Interviewer: What surface does this nanobody cover on its target, a RelE/ParE family toxin from Hyphomicrobiales?

The target sequence is MATEVVWSRLARTDLIDIYVNVGSHNPGAAERLYDRLEERAAQLALQPRMGPRRPDIRPSTRVLVEAPFLILYETIPDSDEEPVDEVEIIRVLDGRRDLTAFLDAVENPADG

The starting nanobody is QVQLVESGGGLVQVGGSLRLSCVVSGSIGGAYLVGWYRQAPGKRREMVADIFSGGRTNYAGSVKGRFTISRDNAKKTSYLQMNNVKPEDTGVYYCRLLALENYWGQGTQVTVSS

Computed backbone of the complex, before any changes:
Amino acid sequence: MATEVVWSRLARTDLIDIYVNVGSHNPGAAERLYDRLEERAAQLALQPRMGPRRPDIRPSTRVLVEAPFLILYETIPDSDEEPVDEVEIIRVLDGRRDLTAFLDAVENPADG
Amino acid sequence: QVQLVESGGGLVQVGGSLRLSCVVSGSIGGAYLVGWYRQAPGKRREMVADIFSGGRTNYAGSVKGRFTISRDNAKKTSYLQMNNVKPEDTGVYYCRLLALENYWGQGTQVTVSS
Repeated sequence: MATEVVWSRLARTDLIDIYVNVGSHNPGAAERLYDRLEERAAQLALQPRMGPRRPDIRPSTRVLVEAPFLILYETIPDSDEEPVDEVEIIRVLDGRRDLTAFLDAVENPADG
Repeated sequence: QVQLVESGGGLVQVGGSLRLSCVVSGSIGGAYLVGWYRQAPGKRREMVADIFSGGRTNYAGSVKGRFTISRDNAKKTSYLQMNNVKPEDTGVYYCRLLALENYWGQGTQVTVSS
């Protein structure tokens, strides 16, 4: 069966936040940006492994770029060889700004 | 300020149809979404559908193909057309406006009976 692309709740929230923030200045730009992000993610249905692995985030995480944004996702199953049934979009982050803060939180969890 | 008023709730037979309306009053600058959420007793409020100011739509899997969200920008109104309703569609339906600030309506009861 074809690979399904699914957006997590957090990733959907990320998209909405981007849309309303860009749209506060330029509604047309927000519509175009949303289209770009959805179209970029939709490519994963045909090429689910096109984004390289980012083990510095998590072993299962792959990243697809749509500058200045990063689309963090995982394949299901998480393997390099098996047919992929599903791609789950985990987050959509603003490149350098959000990724730096995100990586710091992942590598230094506030447990201790 | 900004207010959301839902209407159109009520009793509907299994397999029937119902149309909910959400009227937005006040001024909203920029791009925004209108969303419909629902809550059954004892359960968490869940997203049903949303529609962007540019017209794009998203649906929960449980309602896709049965419900249709739309908007009339001139009337500042969003509609939720509910077709082929099921008992699990019973609950209070809330309109939500997602912008730089978020707003909720008061809710309208939908009850699906056999």

Designer: A helical face, with the target's I16, Y19, V20 and Y34 offering hydrophobic surface beside the acidic E31 and E38. Numbering is sequential along each chain, not an antibody scheme. Every structure and binding change here is computed, not measured.

Interviewer: I'm thinking about Y32G for the binder. Worth it?

Designer: Probably not; predicted binding falls sharply. Y32, in CDR1, only grazes the target's Y19 and V20, yet glycine leaves no reliable bound arrangement. The ring may support the loop itself.

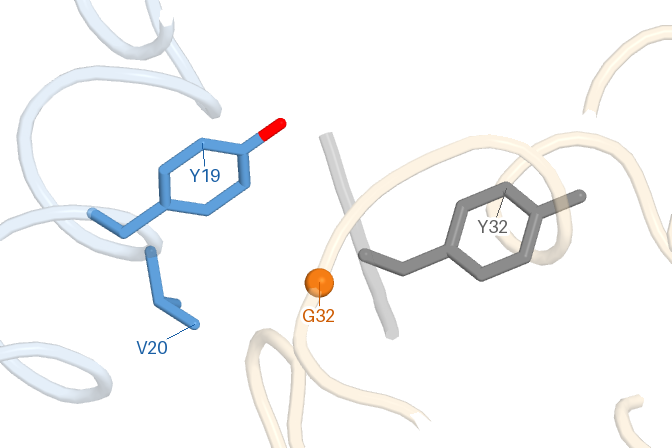
Y32G near the target's Y19 and V20, with the old side chain gray, the new orange and target residues blue. In every panel, a dashed line is a polar contact in that particular model; the text goes by what most predictions agree on, which may be fewer bonds.

Interviewer: Would ordering A31N give me a better binder?

Designer: No, a worse one is predicted. CDR1's A31 rests against the target's Y19 and makes a backbone-to-backbone hydrogen bond with G23. Asparagine adds hydrogen bonds to the target's Y19, E31 and P27 backbone but loses the G23 bond, which may matter more.

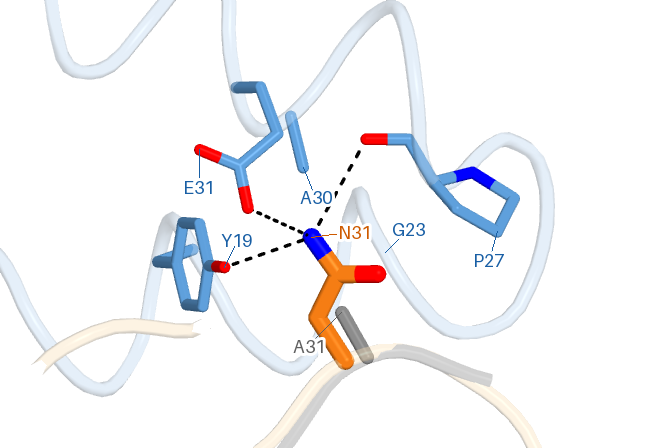
A31N with the target's Y19, G23, P27 and E31.

Interviewer: What is the expected affinity change for A31D+S53D?

Designer: A large decrease, with no dependable placement. A31 lay against the target's Y19, and CDR2's S53 hydrogen-bonded to it. Both replacements bring negative charge near the target's E31, so repulsion is plausible, though either could be responsible.

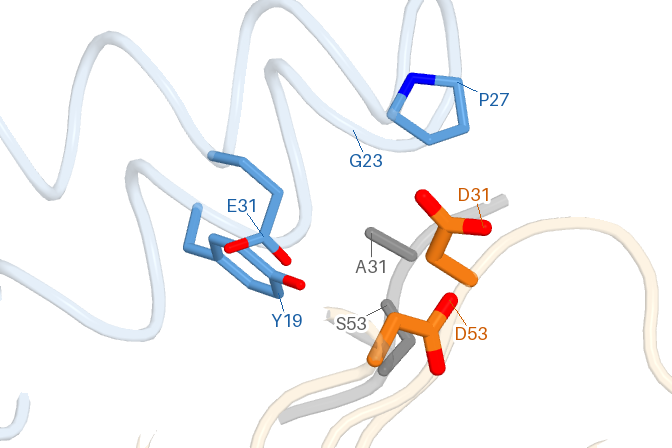
A31D+S53D laid onto the earlier pose, near the target's Y19, G23 and E31.

Interviewer: Is R56Y worth making?

Designer: Probably not; binding is predicted to drop steeply. R56, in CDR2, lies against the target's Y34 and forms a salt bridge with E38. Tyrosine cannot supply that charge, which may be why the complex becomes uncertain.

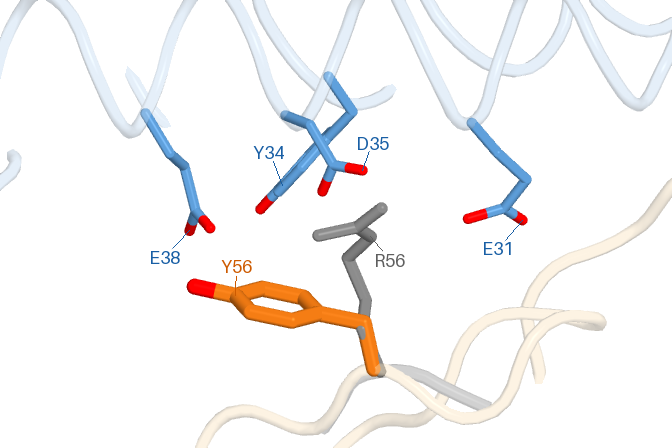
R56Y laid onto the earlier pose, beside the target's Y34 and E38.

Interviewer: Would Y32L give me a better binder?

Designer: No, a much worse one is expected, without a trustworthy fit. Losing light contact with the target's Y19 and V20 hardly explains that. Leucine is hydrophobic too, so the flat ring's shape may be what counts.

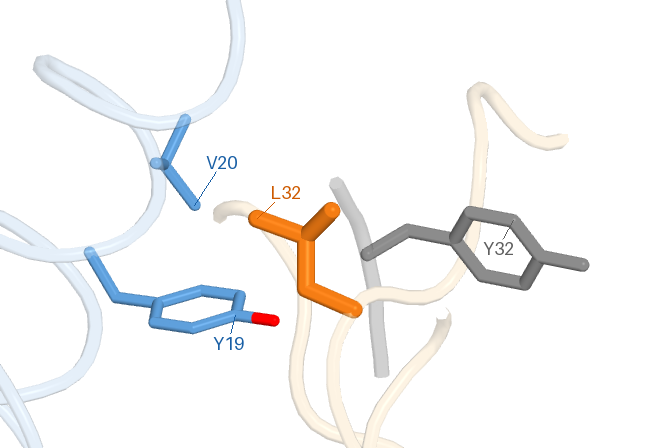
Y32L beside the target's Y19 and V20.

Interviewer: How should affinity change with G54E+L100A?

Designer: A large decrease is predicted, and the placement is unresolved. CDR2's G54 hydrogen-bonds through its backbone to the target's E31, while CDR3's L100 covers V20, N21 and S24. Glutamate could repel that acid and alanine could leave a gap; their effects can't be separated.

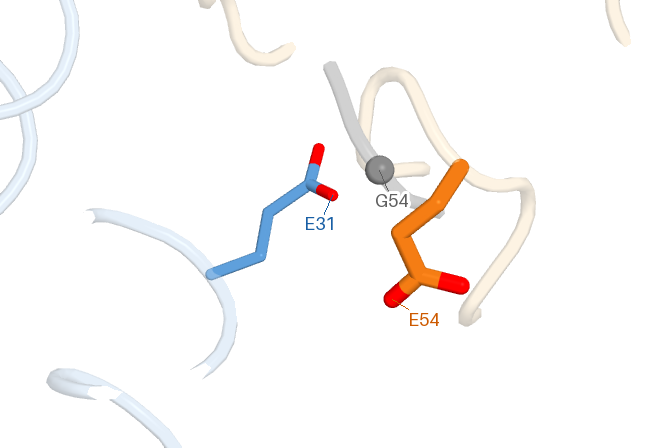
G54E beside the target's E31.

Interviewer: I'm considering A31I. Worth it?

Designer: Probably not; predicted binding falls. Isoleucine keeps contact with the target's Y19 and lies against G23, P27 and E31, but the backbone bond to G23 disappears, as with asparagine. Extra bulk may push the backbones apart.

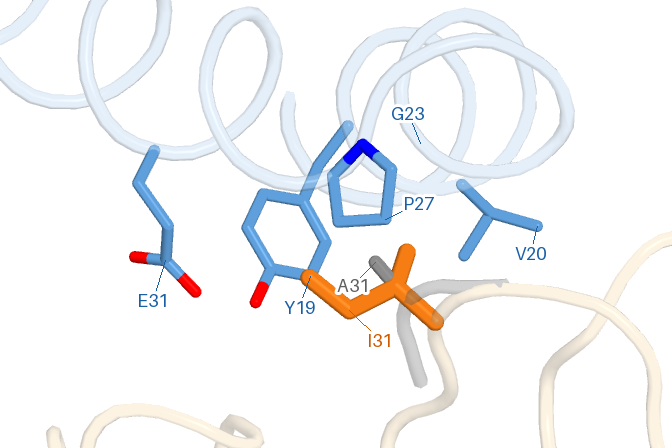
A31I among the target's Y19, G23, P27 and E31.

Interviewer: Would ordering A31L+L33K improve my binder?

Designer: No, it's predicted to be far worse, with no convincing complex. Leucine may crowd the spot where A31 meets the target's G23. CDR1's L33 sat against the target's I16 and Y19, a poor setting for lysine's charge. Either could hurt.

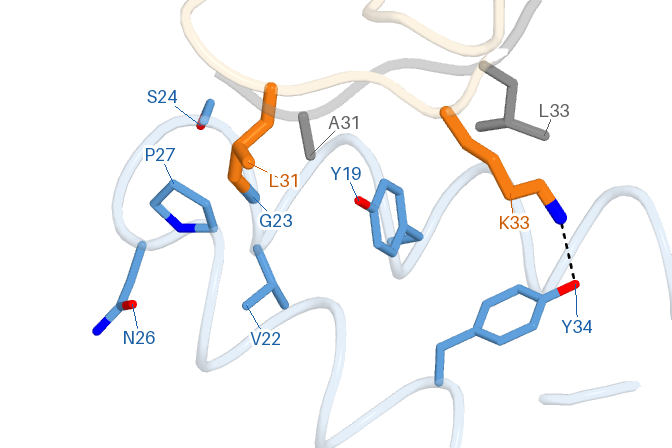
A31L+L33K near the target's Y19, G23 and Y34.

Interviewer: What affinity change is expected for L98Y?

Designer: An increase, making this design the current lead. Both leucine and tyrosine at this CDR3 position contact the target's I16, so the contacts don't explain the gain. The broader ring may cover that hydrophobic side chain better.

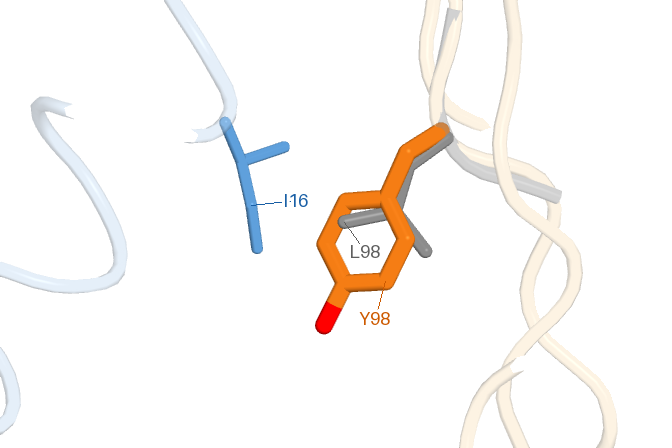
L98Y beside the target's I16.

Interviewer: Is adding R56W worthwhile?

Designer: Probably not; a large loss of binding is predicted. In the current lead, R56 forms salt bridges with the target's E31 and D35, hydrogen-bonds to the E31 backbone and touches Y34. Tryptophan gives no settled arrangement, suggesting a ring cannot substitute for the charge.

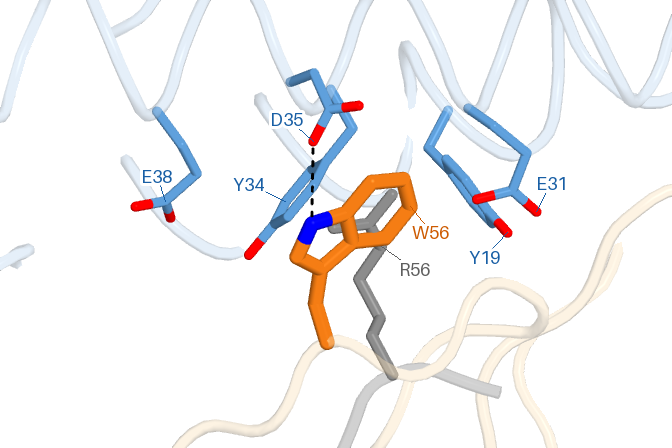
R56W with the target's E31, Y34, D35 and E38.

Interviewer: Would L33P give me a better binder than I have now?

Designer: No, a much worse one, by prediction. L33 contacts the target's I16; with proline, the binder's position is unclear. Proline restricts the backbone and removes its amide hydrogen, possibly distorting CDR1.

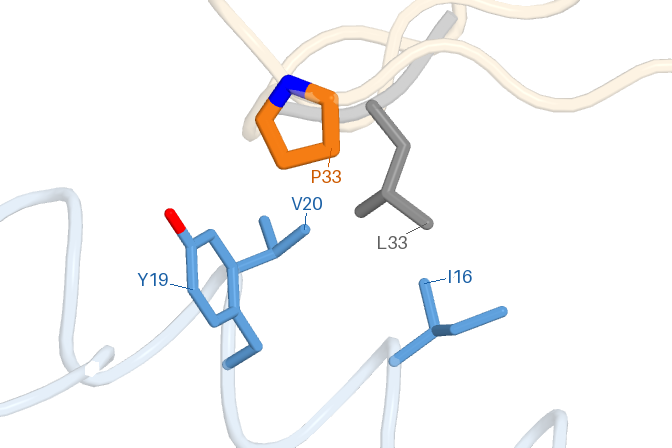
L33P near the target's I16, Y19 and V20.

Interviewer: What is the expected affinity change for Y32F+L33I?

Designer: An increase, and both replacements enter the current lead. Phenylalanine keeps the ring and still brushes the target's Y19 and V20, so the hydroxyl looks dispensable. Isoleucine touches Y19 as well as I16, where leucine reached just I16. Neither can be credited alone.

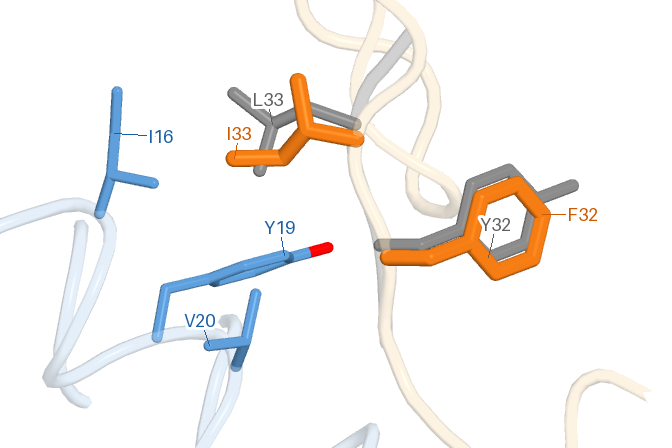
Y32F+L33I with the target's I16, Y19 and V20.

Interviewer: I'm thinking about I33Y next. Worth it?

Designer: Probably, yes. A gain in binding is predicted, so this becomes the current lead. Tyrosine keeps the target's I16 and gives up Y19, while the binder's F52 gains contact with I16 and its Y98 with D17. The larger ring may help seat the neighboring loops.

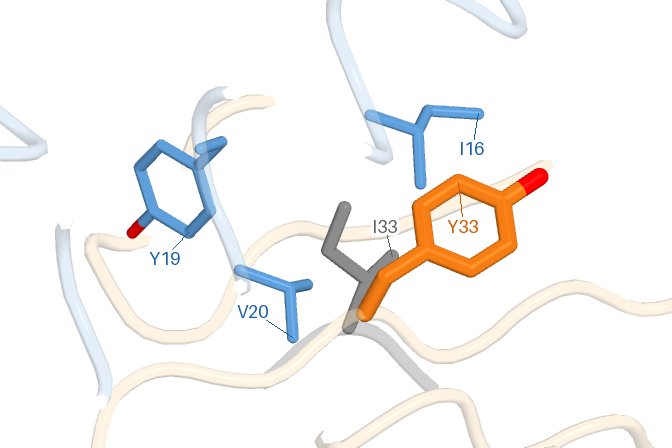
I33Y with the target's I16, Y19 and V20.

Interviewer: Would ordering F52A+R56I get me a better binder?

Designer: No, the prediction is far worse, with no credible fit. CDR2's F52 spans the target's I16, Y19 and Y34, and R56 now pairs with E31, D35 and E38. The ring and the charge go together, so each one's share is unknown.

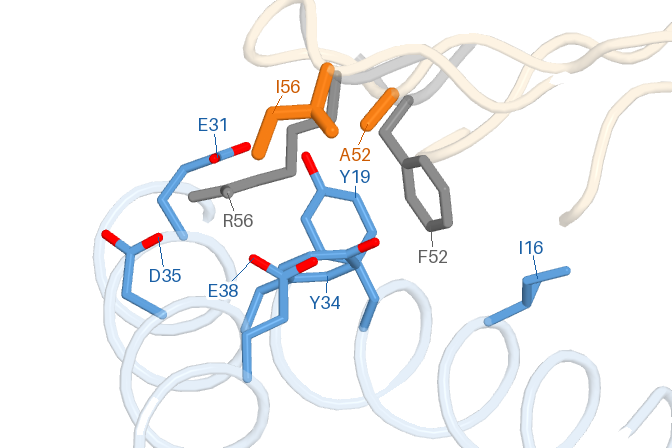
F52A+R56I laid onto the earlier pose, with the target's I16, Y19, Y34 and E38.

Interviewer: What should F32K do to affinity?

Designer: A large decrease is expected, and the complex is poorly defined. F32 only skims the target's Y19 and V20, but lysine fares like glycine and leucine, again suggesting that the loop needs an aromatic support.

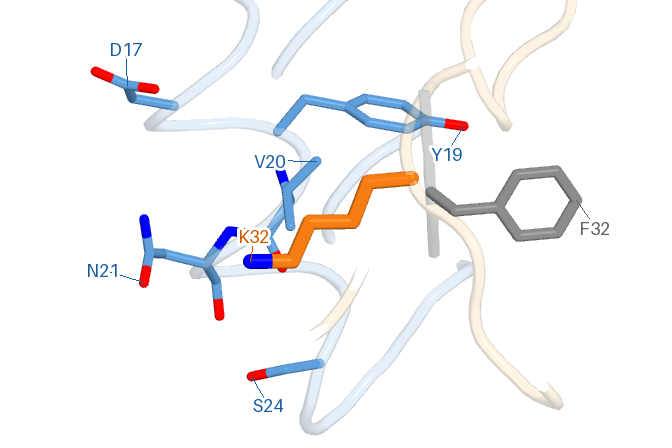
F32K laid onto the earlier pose, near the target's Y19 and V20.

Interviewer: Is A31I+Y33L worth trying?

Designer: Probably not; predicted binding falls heavily, without a reliable placement. Isoleucine earlier cost the backbone bond to the target's G23, and leucine removes the ring against I16. Both plausibly contribute.

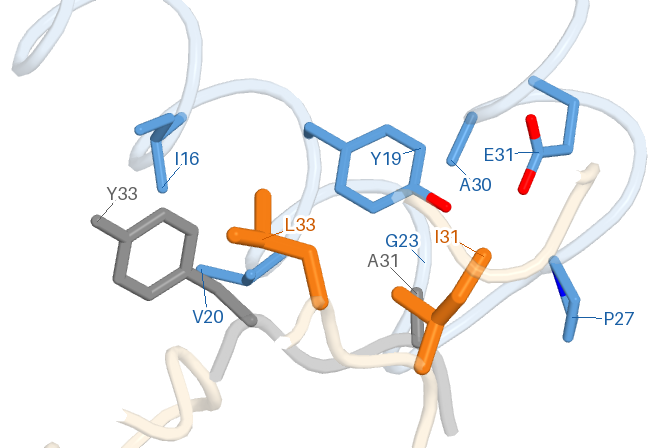
A31I+Y33L with the target's I16, Y19 and G23.

Interviewer: Would G54S+A99Y give me a better binder?

Designer: No, a worse one is predicted. G54's backbone hydrogen-bonds to the target's Y19 and E31; serine bonds only to E31. CDR3's residue 99 hardly reaches the target's V20 as alanine or tyrosine. The binder's R56 also loses its bond to the E31 backbone, and L100 loses N21 and S24, suggesting a shift that either replacement could cause.

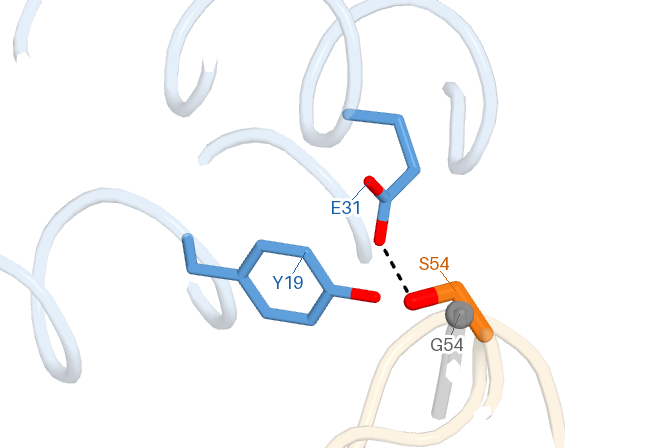
G54S beside the target's Y19 and E31.

Interviewer: What is the expected affinity change for A31L+Y98R?

Designer: A large decrease. Arginine keeps tyrosine's contacts with the target's I16, D17 and V20, turning a hydrogen bond with D17 into a salt bridge. But leucine lacks alanine's steady hold on Y19 and G23, and the binder's L100 loses N21. Position 31 is a likely culprit, though arginine's own effect is unknown.

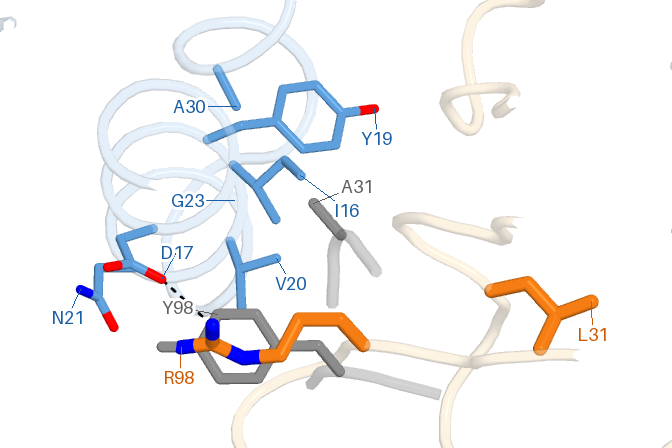
A31L+Y98R with the target's I16, D17, Y19, V20 and G23.

Interviewer: I'm thinking about S53D by itself. Worth it?

Designer: Probably not; binding is predicted to fall sharply, with no dependable arrangement. Serine's small hydroxyl hydrogen-bonds to the target's Y19. Aspartate may disturb that bond and repel the target's nearby E31.

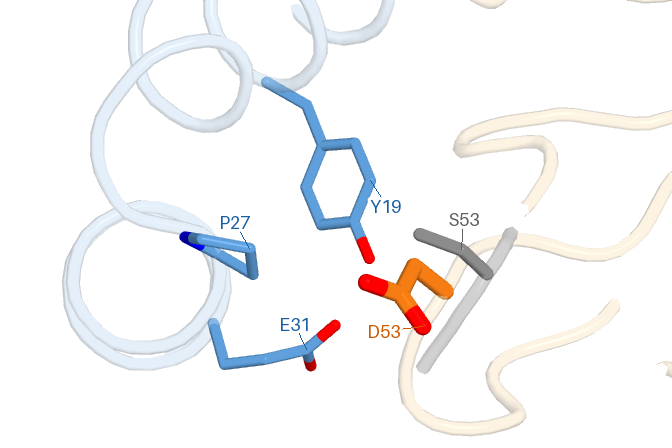
S53D laid onto the earlier pose, near the target's Y19, P27 and E31.

Interviewer: Which design comes out best overall?

Designer: The one carrying Y32F+L33Y+L98Y. It is predicted to bind far better than the start, with a confidently modelled interface.

Its sequence is QVQLVESGGGLVQVGGSLRLSCVVSGSIGGAFYVGWYRQAPGKRREMVADIFSGGRTNYAGSVKGRFTISRDNAKKTSYLQMNNVKPEDTGVYYCRLYALENYWGQGTQVTVSS

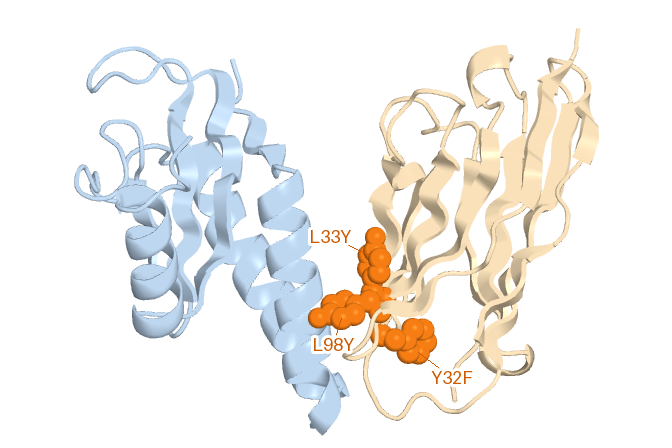
The final complex, with the target pale blue, the binder pale orange and the changed side chains as orange spheres.

Interviewer: So what does this target want from a binder?

Designer: The predictions favor aromatic cover for its hydrophobic patch: the binder's Y33, F52 and Y98 all meet the target's I16, with F52 extending to Y19 and Y34, and Y98 hydrogen-bonding to D17. The binder's L100 covers V20, N21 and S24, and position 32 wants a ring despite little direct contact.

They also favor small residues where the chains come close: the binder's A31 for the backbone bond to the target's G23, and S53 and G54 for hydrogen bonds around Y19 and E31. Arginine at binder position 56 complements the target's acidic E31, D35 and E38. The evidence for F52, G54 and L100 is less direct, since they change only alongside other residues. The predictions argue against bulk at binder position 31, a nonaromatic residue at 32, proline at 33, added negative charge in CDR2 and removing the positive charge at 56.